Mutating a minibinder against a helix-turn-helix XRE-family like protein

Target, a helix-turn-helix XRE-family like protein: MDKGCINPITRATEKLGCTQVELAHRMGVSTGLISMWKLRGYITQRHLAKACEVTGLAPHELNPFIPDPMPIKRQKRDLEA

Starting binder: SADMAAALAIIDGLEDVVDEAHKESGDGGPIKFSPAQRAKAQKLIAAAKKILAKFGVHTEKDAEDLVRRIPSRLSIMLKGLFLSAARTERLINQ

Folding the sequences together gives this model.
């Protein structure tokens, strides 16, 4: 699981070159909340807008329950039909 | 699904209680929960356990086994619900 899915907190801290404490400060949340996100492997939807703003990552990169808005397979199939 | 929506709402509530309590406790010490925060967390933990029991998830191993057997958004959400509820339970009981 974790080998094939990059943890969004790890992705965020690596993108920014910062610590989890610094990420928490930029997000306006406690480090306890960052730890919960890291523990379960995703950032909750209600925090995604701020997380995207802070990190520059797309929502689907931080929450696996949000689909890629333009999947290439579906777009190609629609055009060919 | 209804179970997905319920699990997300419970996770939101658990996050709110932990975040609020942590911010009020300061940076250097253990997280302290007010009586109201403890009561809210306990209700959310109980609700989480009811959903998890429907899928046979009582331990972390159960959650891991569920994700391995049925790799889906639902099973991943249920593991996240378990982990969030279990962590919150440890925090309020320390």
């Amino acid at each position: 699981m974790d080998k094939g899915c990059i943890n969004p907190i790890t992705r965020a801290t690596e993108k920014l070159g910062c610590t989890q404490v610094e990420l928490a400060h930029r997000m306006g949340v406690s480090t306890g909340l960052i730890s919960m996100w890291k523990l379960r492997g995703y950032i909750t939807q209600r925090h995604l807008a701020k997380a995207c703003e802070v990190t520059g990552l797309a929502p689907h990169e931080l929450n696996p329950f949000i689909p890629d808005p333009m999947p290439i397979k579906r777009q190609k199939r629609d055009l060919e039909a | 699904s209804a179970d997905m929506a319920a699990a997300l709402a419970i996770i939101d509530g658990l996050e709110d209680v932990v975040d609020e309590a942590h911010k009020e406790s300061g940076d250097g010490g253990p997280i302290k929960f007010s009586p109201a925060q403890r009561a809210k967390a306990q209700k959310l933990i109980a609700a989480a356990k009811k959903i998890l029991a429907k899928f046979g998830v009582h331990t972390e191993k159960d959650a891991e086994d569920l994700v391995r057997r049925i790799p889906s958004r639902l099973s991943i959400m249920l593991k996240g619900l378990f982990l969030s509820a279990a962590r919150t339970e440890r925090l309020i009981n320390q």

All structures and outcomes here were computed rather than measured, with each mutation's effect inferred from a prediction of the complex.

Trial 1. When Val18→Tyr was introduced, predicted binding held steady. Valine, in the binder's first helix, had touched the target's Met36. The larger tyrosine also reached Gly32 and Leu33, and the binder's Arg87 gained a hydrogen bond to the target's Ser35. There was evidently room for a ring, but the added contact brought no clear benefit, and the starting design remained the incumbent.

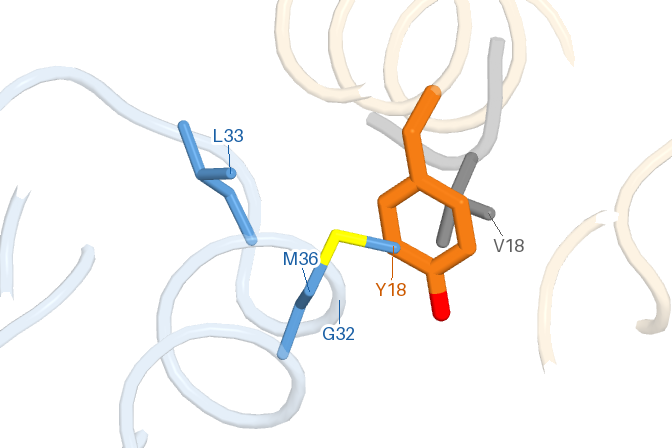
Val18→Tyr beside target Gly32, Leu33 and Met36, with the old side chain gray, the new one orange and the target's residues blue. These views use one predicted model apiece and draw its polar contacts as dashes; some don't hold up in repeat predictions, and the text doesn't count them.

Trial 2. With Leu83→Phe, expected affinity for the target fell sharply. Leucine, in the binder's fourth helix, had rested against the target's Leu39, whereas the variant could not be placed reliably on the target. Both side chains are hydrophobic, so the rigid, bulkier ring may have been the wrong shape for this spot. Leucine stayed.

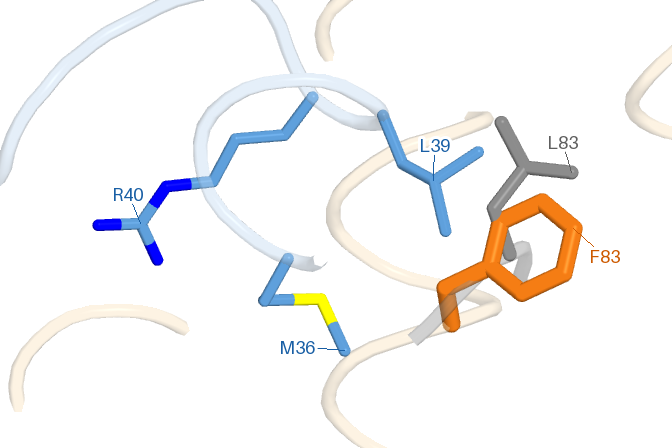
Leu83→Phe with target Met36, Leu39 and Arg40.

Trial 3. The mutation modeled here was Asp16→Trp, and it appeared to impair binding severely. The aspartate in the first helix had formed a salt bridge with the target's Arg46. Tryptophan removed that negative charge and added a large ring, and no dependable binding arrangement emerged. Either change could have contributed, and the mutation was dropped.

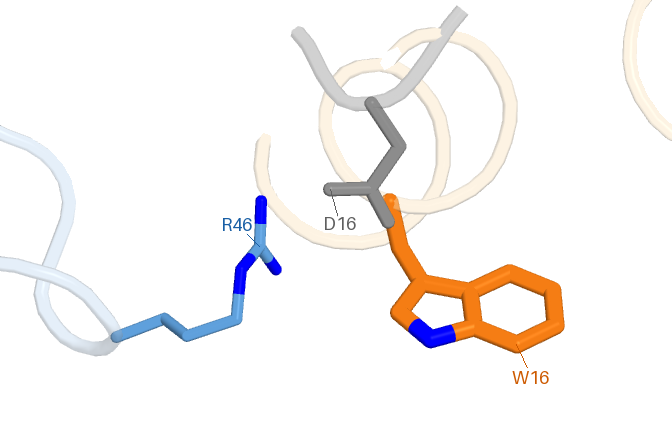
Asp16→Trp with target Arg46.

Trial 4. Bottom line on Ile76→Leu: predicted binding was essentially unaffected. Both isomers lay against Phe65, in a loop of the target. This fourth-helix position seemed to accept a medium-sized hydrophobic side chain with either branching pattern, and the incumbent kept its isoleucine.

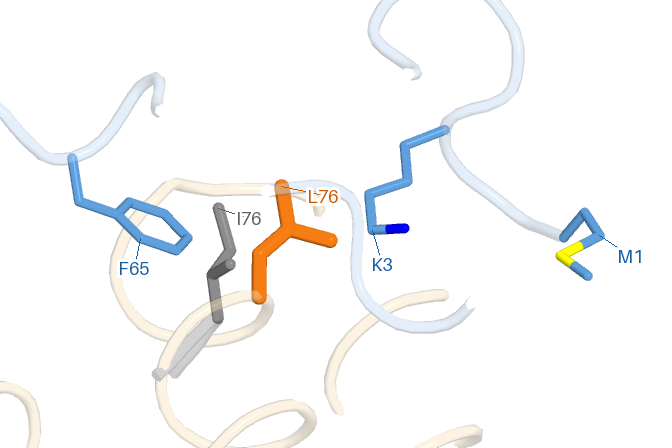
Ile76→Leu with target Met1, Lys3 and Phe65.

Trial 5. Introducing Asp19→Ile gave looser binding in the prediction. From the first helix, aspartate had hydrogen-bonded to the target's Ser30, including its backbone, while touching Leu33. Isoleucine might suit a leucine neighbor, but its side chain cannot make hydrogen bonds, which probably mattered more. The variant's placement was uncertain, and it was set aside.

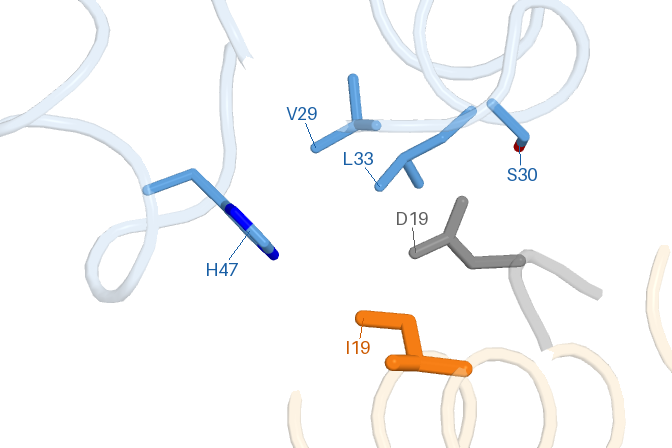
Asp19→Ile with target Val29, Ser30, Leu33 and His47.

Trial 6. In the case of Ser84→Trp, predicted affinity dropped steeply. The small serine in the fourth helix had hydrogen-bonded to the target's Arg40. With tryptophan there was no trustworthy model of the complex. Losing the hydroxyl and crowding a tight space were both plausible causes, and serine was retained.

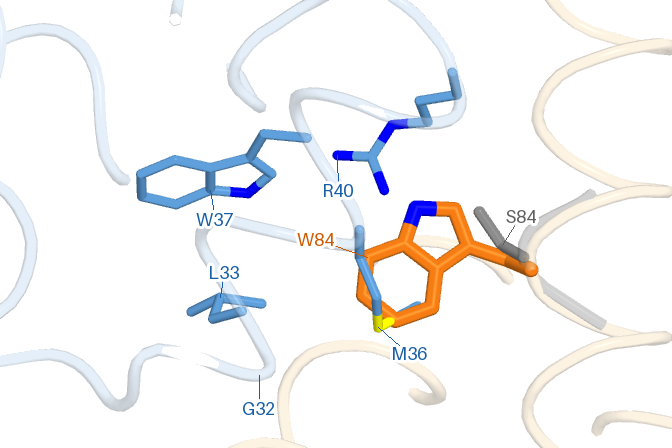
Ser84→Trp, laid onto the earlier design's pose, with target Gly32, Leu33, Met36, Trp37 and Arg40.

Trial 7. Lys23→Ser was modeled next, and it appeared to weaken binding. The long lysine in the first helix had lain along the target's Val29 and hydrogen-bonded to the backbone of Gly28. Serine is polar too, but was presumably too short to reach that loop. The variant found no convincing position on the target and was not kept.

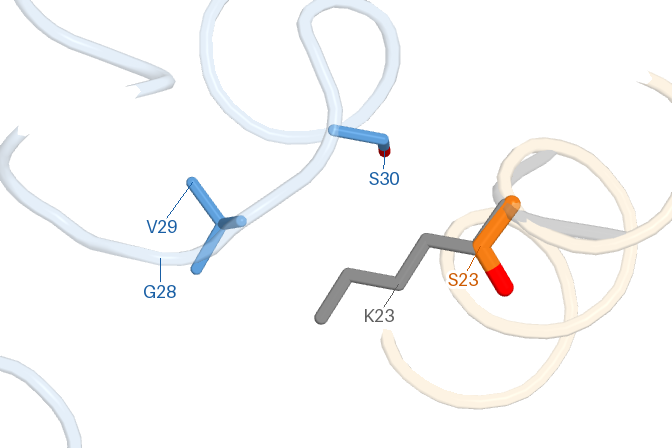
Lys23→Ser, laid onto the earlier design's pose, with target Gly28, Val29 and Ser30.

Trial 8. The upshot of Asp19→Asn was poorer predicted binding. Asparagine is nearly the same size as aspartate and can still hydrogen-bond, yet the complex became too uncertain to show whether the bonds to the target's Ser30 survived. Together with the isoleucine result, this suggested a need for the charged carboxylate, in which both oxygens accept hydrogen bonds. Aspartate stayed.

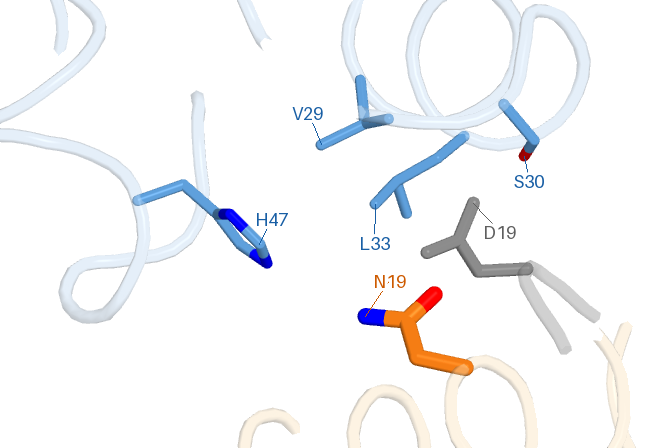
Asp19→Asn with target Val29, Ser30, Leu33 and His47.

Trial 9. Once Lys23→Val was introduced, modeled binding became much looser. Valine had neither the length nor the amino group that lysine used at the target's Gly28 and Val29, and the docking was unreliable. Its branching next to the backbone is also unfavorable in a helix, though the contacts did not establish why it fared worse than serine. It was discarded.

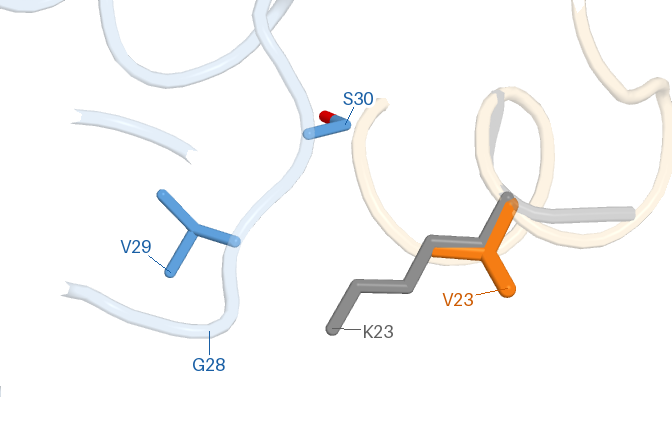
Lys23→Val, laid onto the earlier design's pose, with target Gly28, Val29 and Ser30.

Trial 10. With Asp16→Gln, expected affinity decreased. The salt bridge to the target's Arg46 gave way to a glancing contact. The binder's Asp12 picked up the target's Thr44, but its Val18 lost Met36 and its Asp19 lost the hydrogen bonds to Ser30. Since both neutral replacements had done poorly, the charge at position 16 probably helped hold the first helix in place. The incumbent stood.

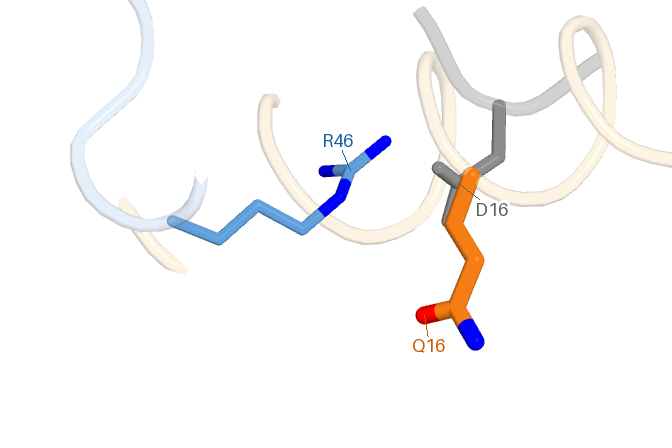
Asp16→Gln with target Arg46.

Trial 11. This trial modeled Glu15→Met, which appeared to damage binding badly. Glutamate, in the first helix, had made salt bridges with the target's Arg40 and Arg46, hydrogen-bonded to Trp37 and Thr44, and leaned on Leu33 and Thr44. Methionine has a similar reach but no charge and little capacity for hydrogen bonding, which likely explained why no credible complex was found. Glutamate was kept.

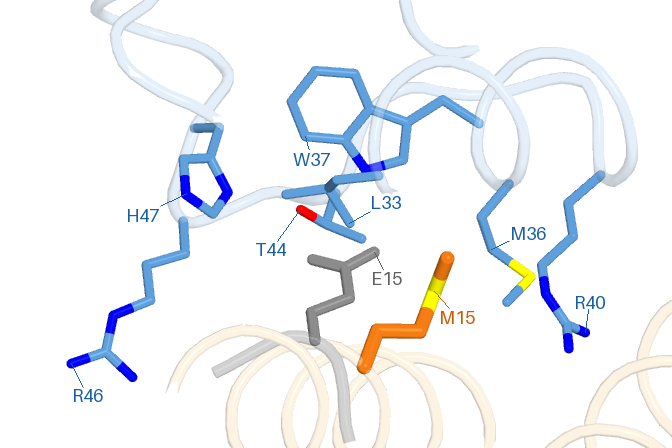
Glu15→Met with target Leu33, Met36, Trp37, Arg40, Thr44, Arg46 and His47.

Trial 12. Bottom line on Lys23→Trp: weaker computed binding. Despite its size, tryptophan made no consistent contact with the target, so lysine's hold on Gly28 and Val29 went unreplaced. Small, branched and aromatic substitutes had now all fallen short, suggesting that this loop suited a long, flexible chain tipped with a hydrogen-bond donor. Lysine remained.

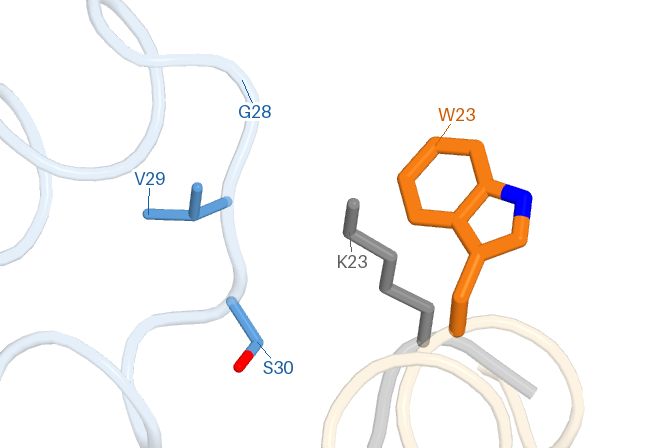
Lys23→Trp with target Gly28, Val29 and Ser30.

Trial 13. When His22→Tyr was introduced, predicted binding became much tighter. Histidine, in the first helix, had touched the target's Ser30 and Thr31 and hydrogen-bonded to the backbone of Gly32. Tyrosine gave up that bond and the Thr31 contact, settling against Ser30 and Gly32. Glycine leaves the backbone exposed, and a broader ring may have covered that surface better, although the contacts alone did not explain so large a gain. This variant became the incumbent.

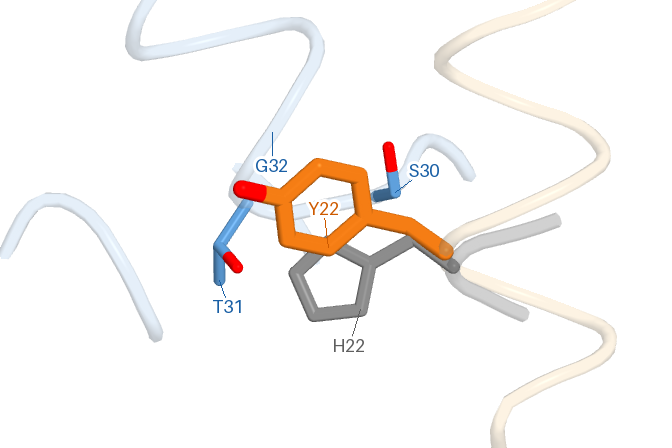
His22→Tyr with target Ser30, Thr31 and Gly32.

Trial 14. With Ser84→Trp, this time alongside Tyr22, expected affinity fell far below the incumbent's. Tryptophan traded serine's hydrogen bond for contact with the target's Leu33, Met36, Trp37, Arg40 and Thr44, and the binder shifted. Its Arg87 gained the target's Met36, but its Glu15 lost the salt bridge to Arg40, its Leu83 left Leu39 and its Met4 left Phe65. The ring seemed to make room for itself at the expense of more useful interactions, and it was again dropped.

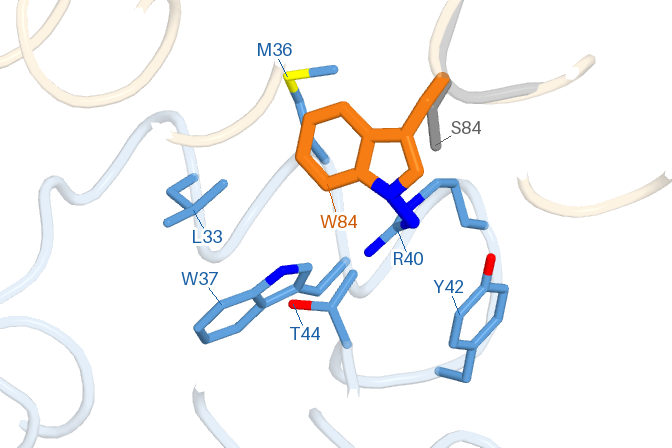
Ser84→Trp, with the old binder laid onto the new pose, among target Leu33, Met36, Trp37, Arg40, Tyr42 and Thr44.

Trial 15. The change modeled here was Glu15→Gln, and it appeared to impair binding greatly. Glutamine preserves glutamate's shape and can hydrogen-bond, but cannot form salt bridges with the target's Arg40 and Arg46. As with methionine, the binder could not be positioned with any certainty. Negative charge was the likely common requirement, and the incumbent was unchanged.

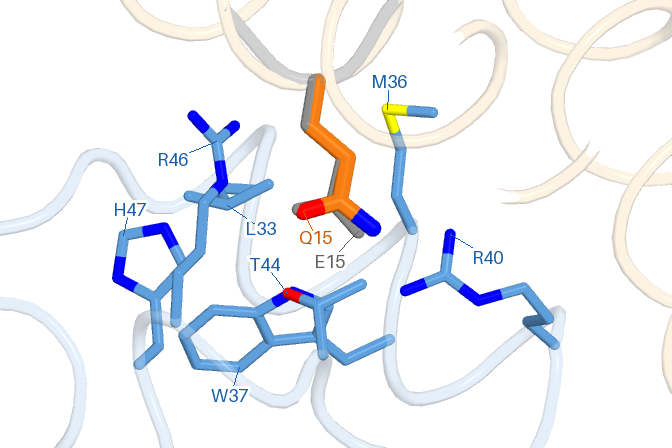
Glu15→Gln, laid onto the earlier design's pose, with target Leu33, Met36, Trp37, Arg40, Thr44, Arg46 and His47.

Trial 16. The upshot of Arg73→Asn was improved predicted binding. In the incumbent, this fourth-helix arginine had touched the target's Phe65 and hydrogen-bonded to its backbone. Asparagine kept the contact without the bond, while the binder's Val18 gained contact with the target's Gly32. A shorter, neutral side chain may have let the binder seat more comfortably. The design carrying Tyr22 and Asn73 became the incumbent.

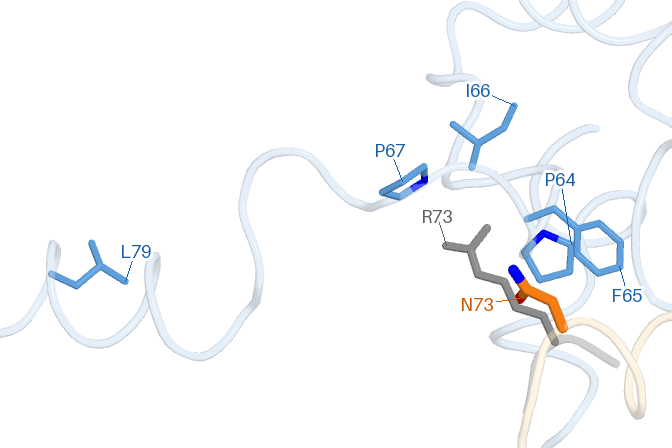
Arg73→Asn with target Pro64, Phe65, Ile66, Pro67 and Leu79.

Trial 17. Introducing Asn73→Met gave far looser binding in the model. Methionine still touched the target's Phe65, but the contact between binder Val18 and target Gly32 disappeared. Arginine had lacked that contact too, so long side chains here may have altered the seating, though this hardly accounted for the size of the loss. Asparagine stayed.

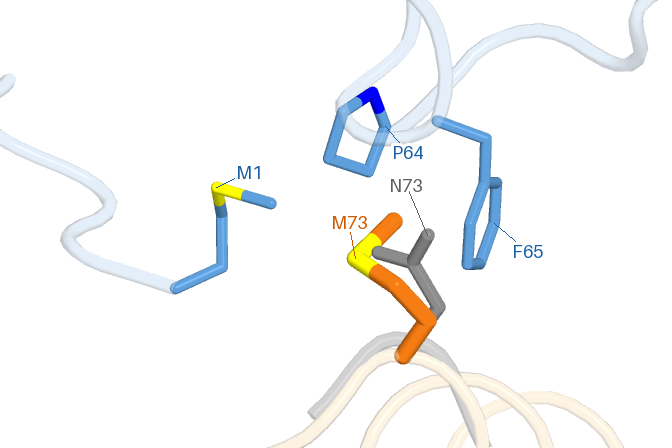
Asn73→Met with target Met1, Pro64 and Phe65.

Trial 18. In the case of Met77→Trp, predicted affinity decreased sharply. This fourth-helix methionine, which touched the target's Tyr42 in the starting design, lay against Phe65 in the incumbent. Tryptophan met Ile66 instead, and the binder's Asn73 moved from Phe65 to Pro67. The bulky ring apparently disrupted the grouping around Phe65 that flexible methionine had allowed, and it was not adopted.

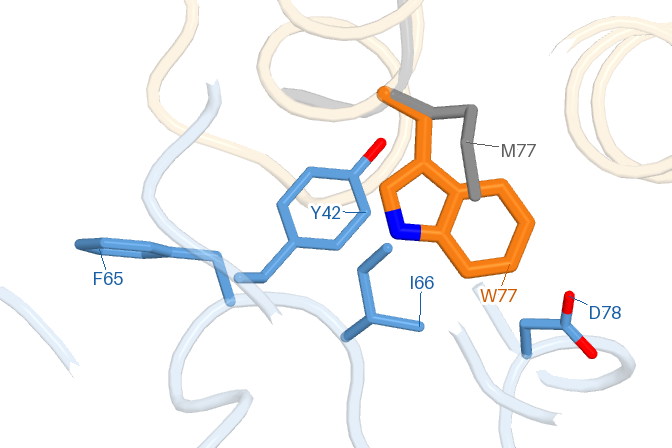
Met77→Trp, with the old binder laid onto the new pose, beside target Tyr42, Phe65, Ile66 and Asp78.

Trial 19. Ser84→Thr was modeled here, and it appeared to leave binding about the same. Threonine kept the hydrogen bond to the target's Arg40 and added contact with Met36. The binder's Arg87 gained contact with Met36 and a hydrogen bond to Ser35, while its Glu15 lost Met36 and its Val18 lost Gly32. These changes seemed to cancel out, so the incumbent kept serine.

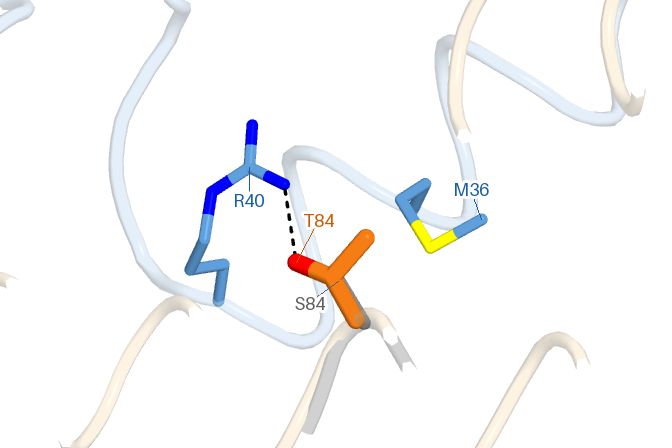
Ser84→Thr with target Met36 and Arg40.

The best design overall carried His22→Tyr/Arg73→Asn. It was predicted to bind far better than the starting design, with a confidently modeled interface.

Final binder: SADMAAALAIIDGLEDVVDEAYKESGDGGPIKFSPAQRAKAQKLIAAAKKILAKFGVHTEKDAEDLVRRIPSNLSIMLKGLFLSAARTERLINQ

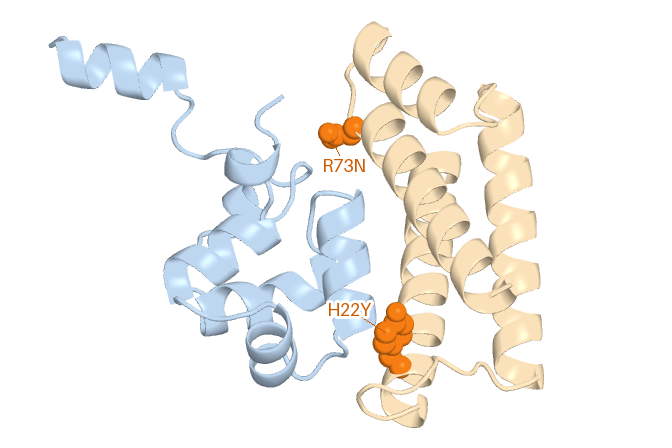
The whole final complex, with the target pale blue, the binder pale orange and the side chains that differ from the start as orange spheres.

For this target, the predictions favored an acidic face on the binder's first helix. Glu15 paired with the target's Arg40 and Arg46, Asp16 with Arg46, and Asp19 hydrogen-bonded to Ser30. Every neutral replacement at these positions lowered predicted binding, even the closely related amides. Asp12 also paired with Arg46 but was never varied. Farther along the helix, the models preferred tyrosine at 22, over the target's Ser30 and Gly32, and lysine at 23, reaching Gly28 and Val29. Position 18 accepted valine or tyrosine.

On the fourth helix, the predictions favored modest side chains. Around the target's Phe65, that meant short, polar asparagine at 73, isoleucine or leucine at 76, and flexible methionine at 77. Leu83 and the untested Arg87 lay against the target's Leu39, and position 84 suited a small hydroxyl-bearing residue, serine or threonine, facing Arg40. The changes to avoid, by these predictions, were neutralizing the tested acids, replacing Lys23, putting methionine at 73, and placing large aromatic rings at 77, 83 or 84, even where a ring touched more of the target.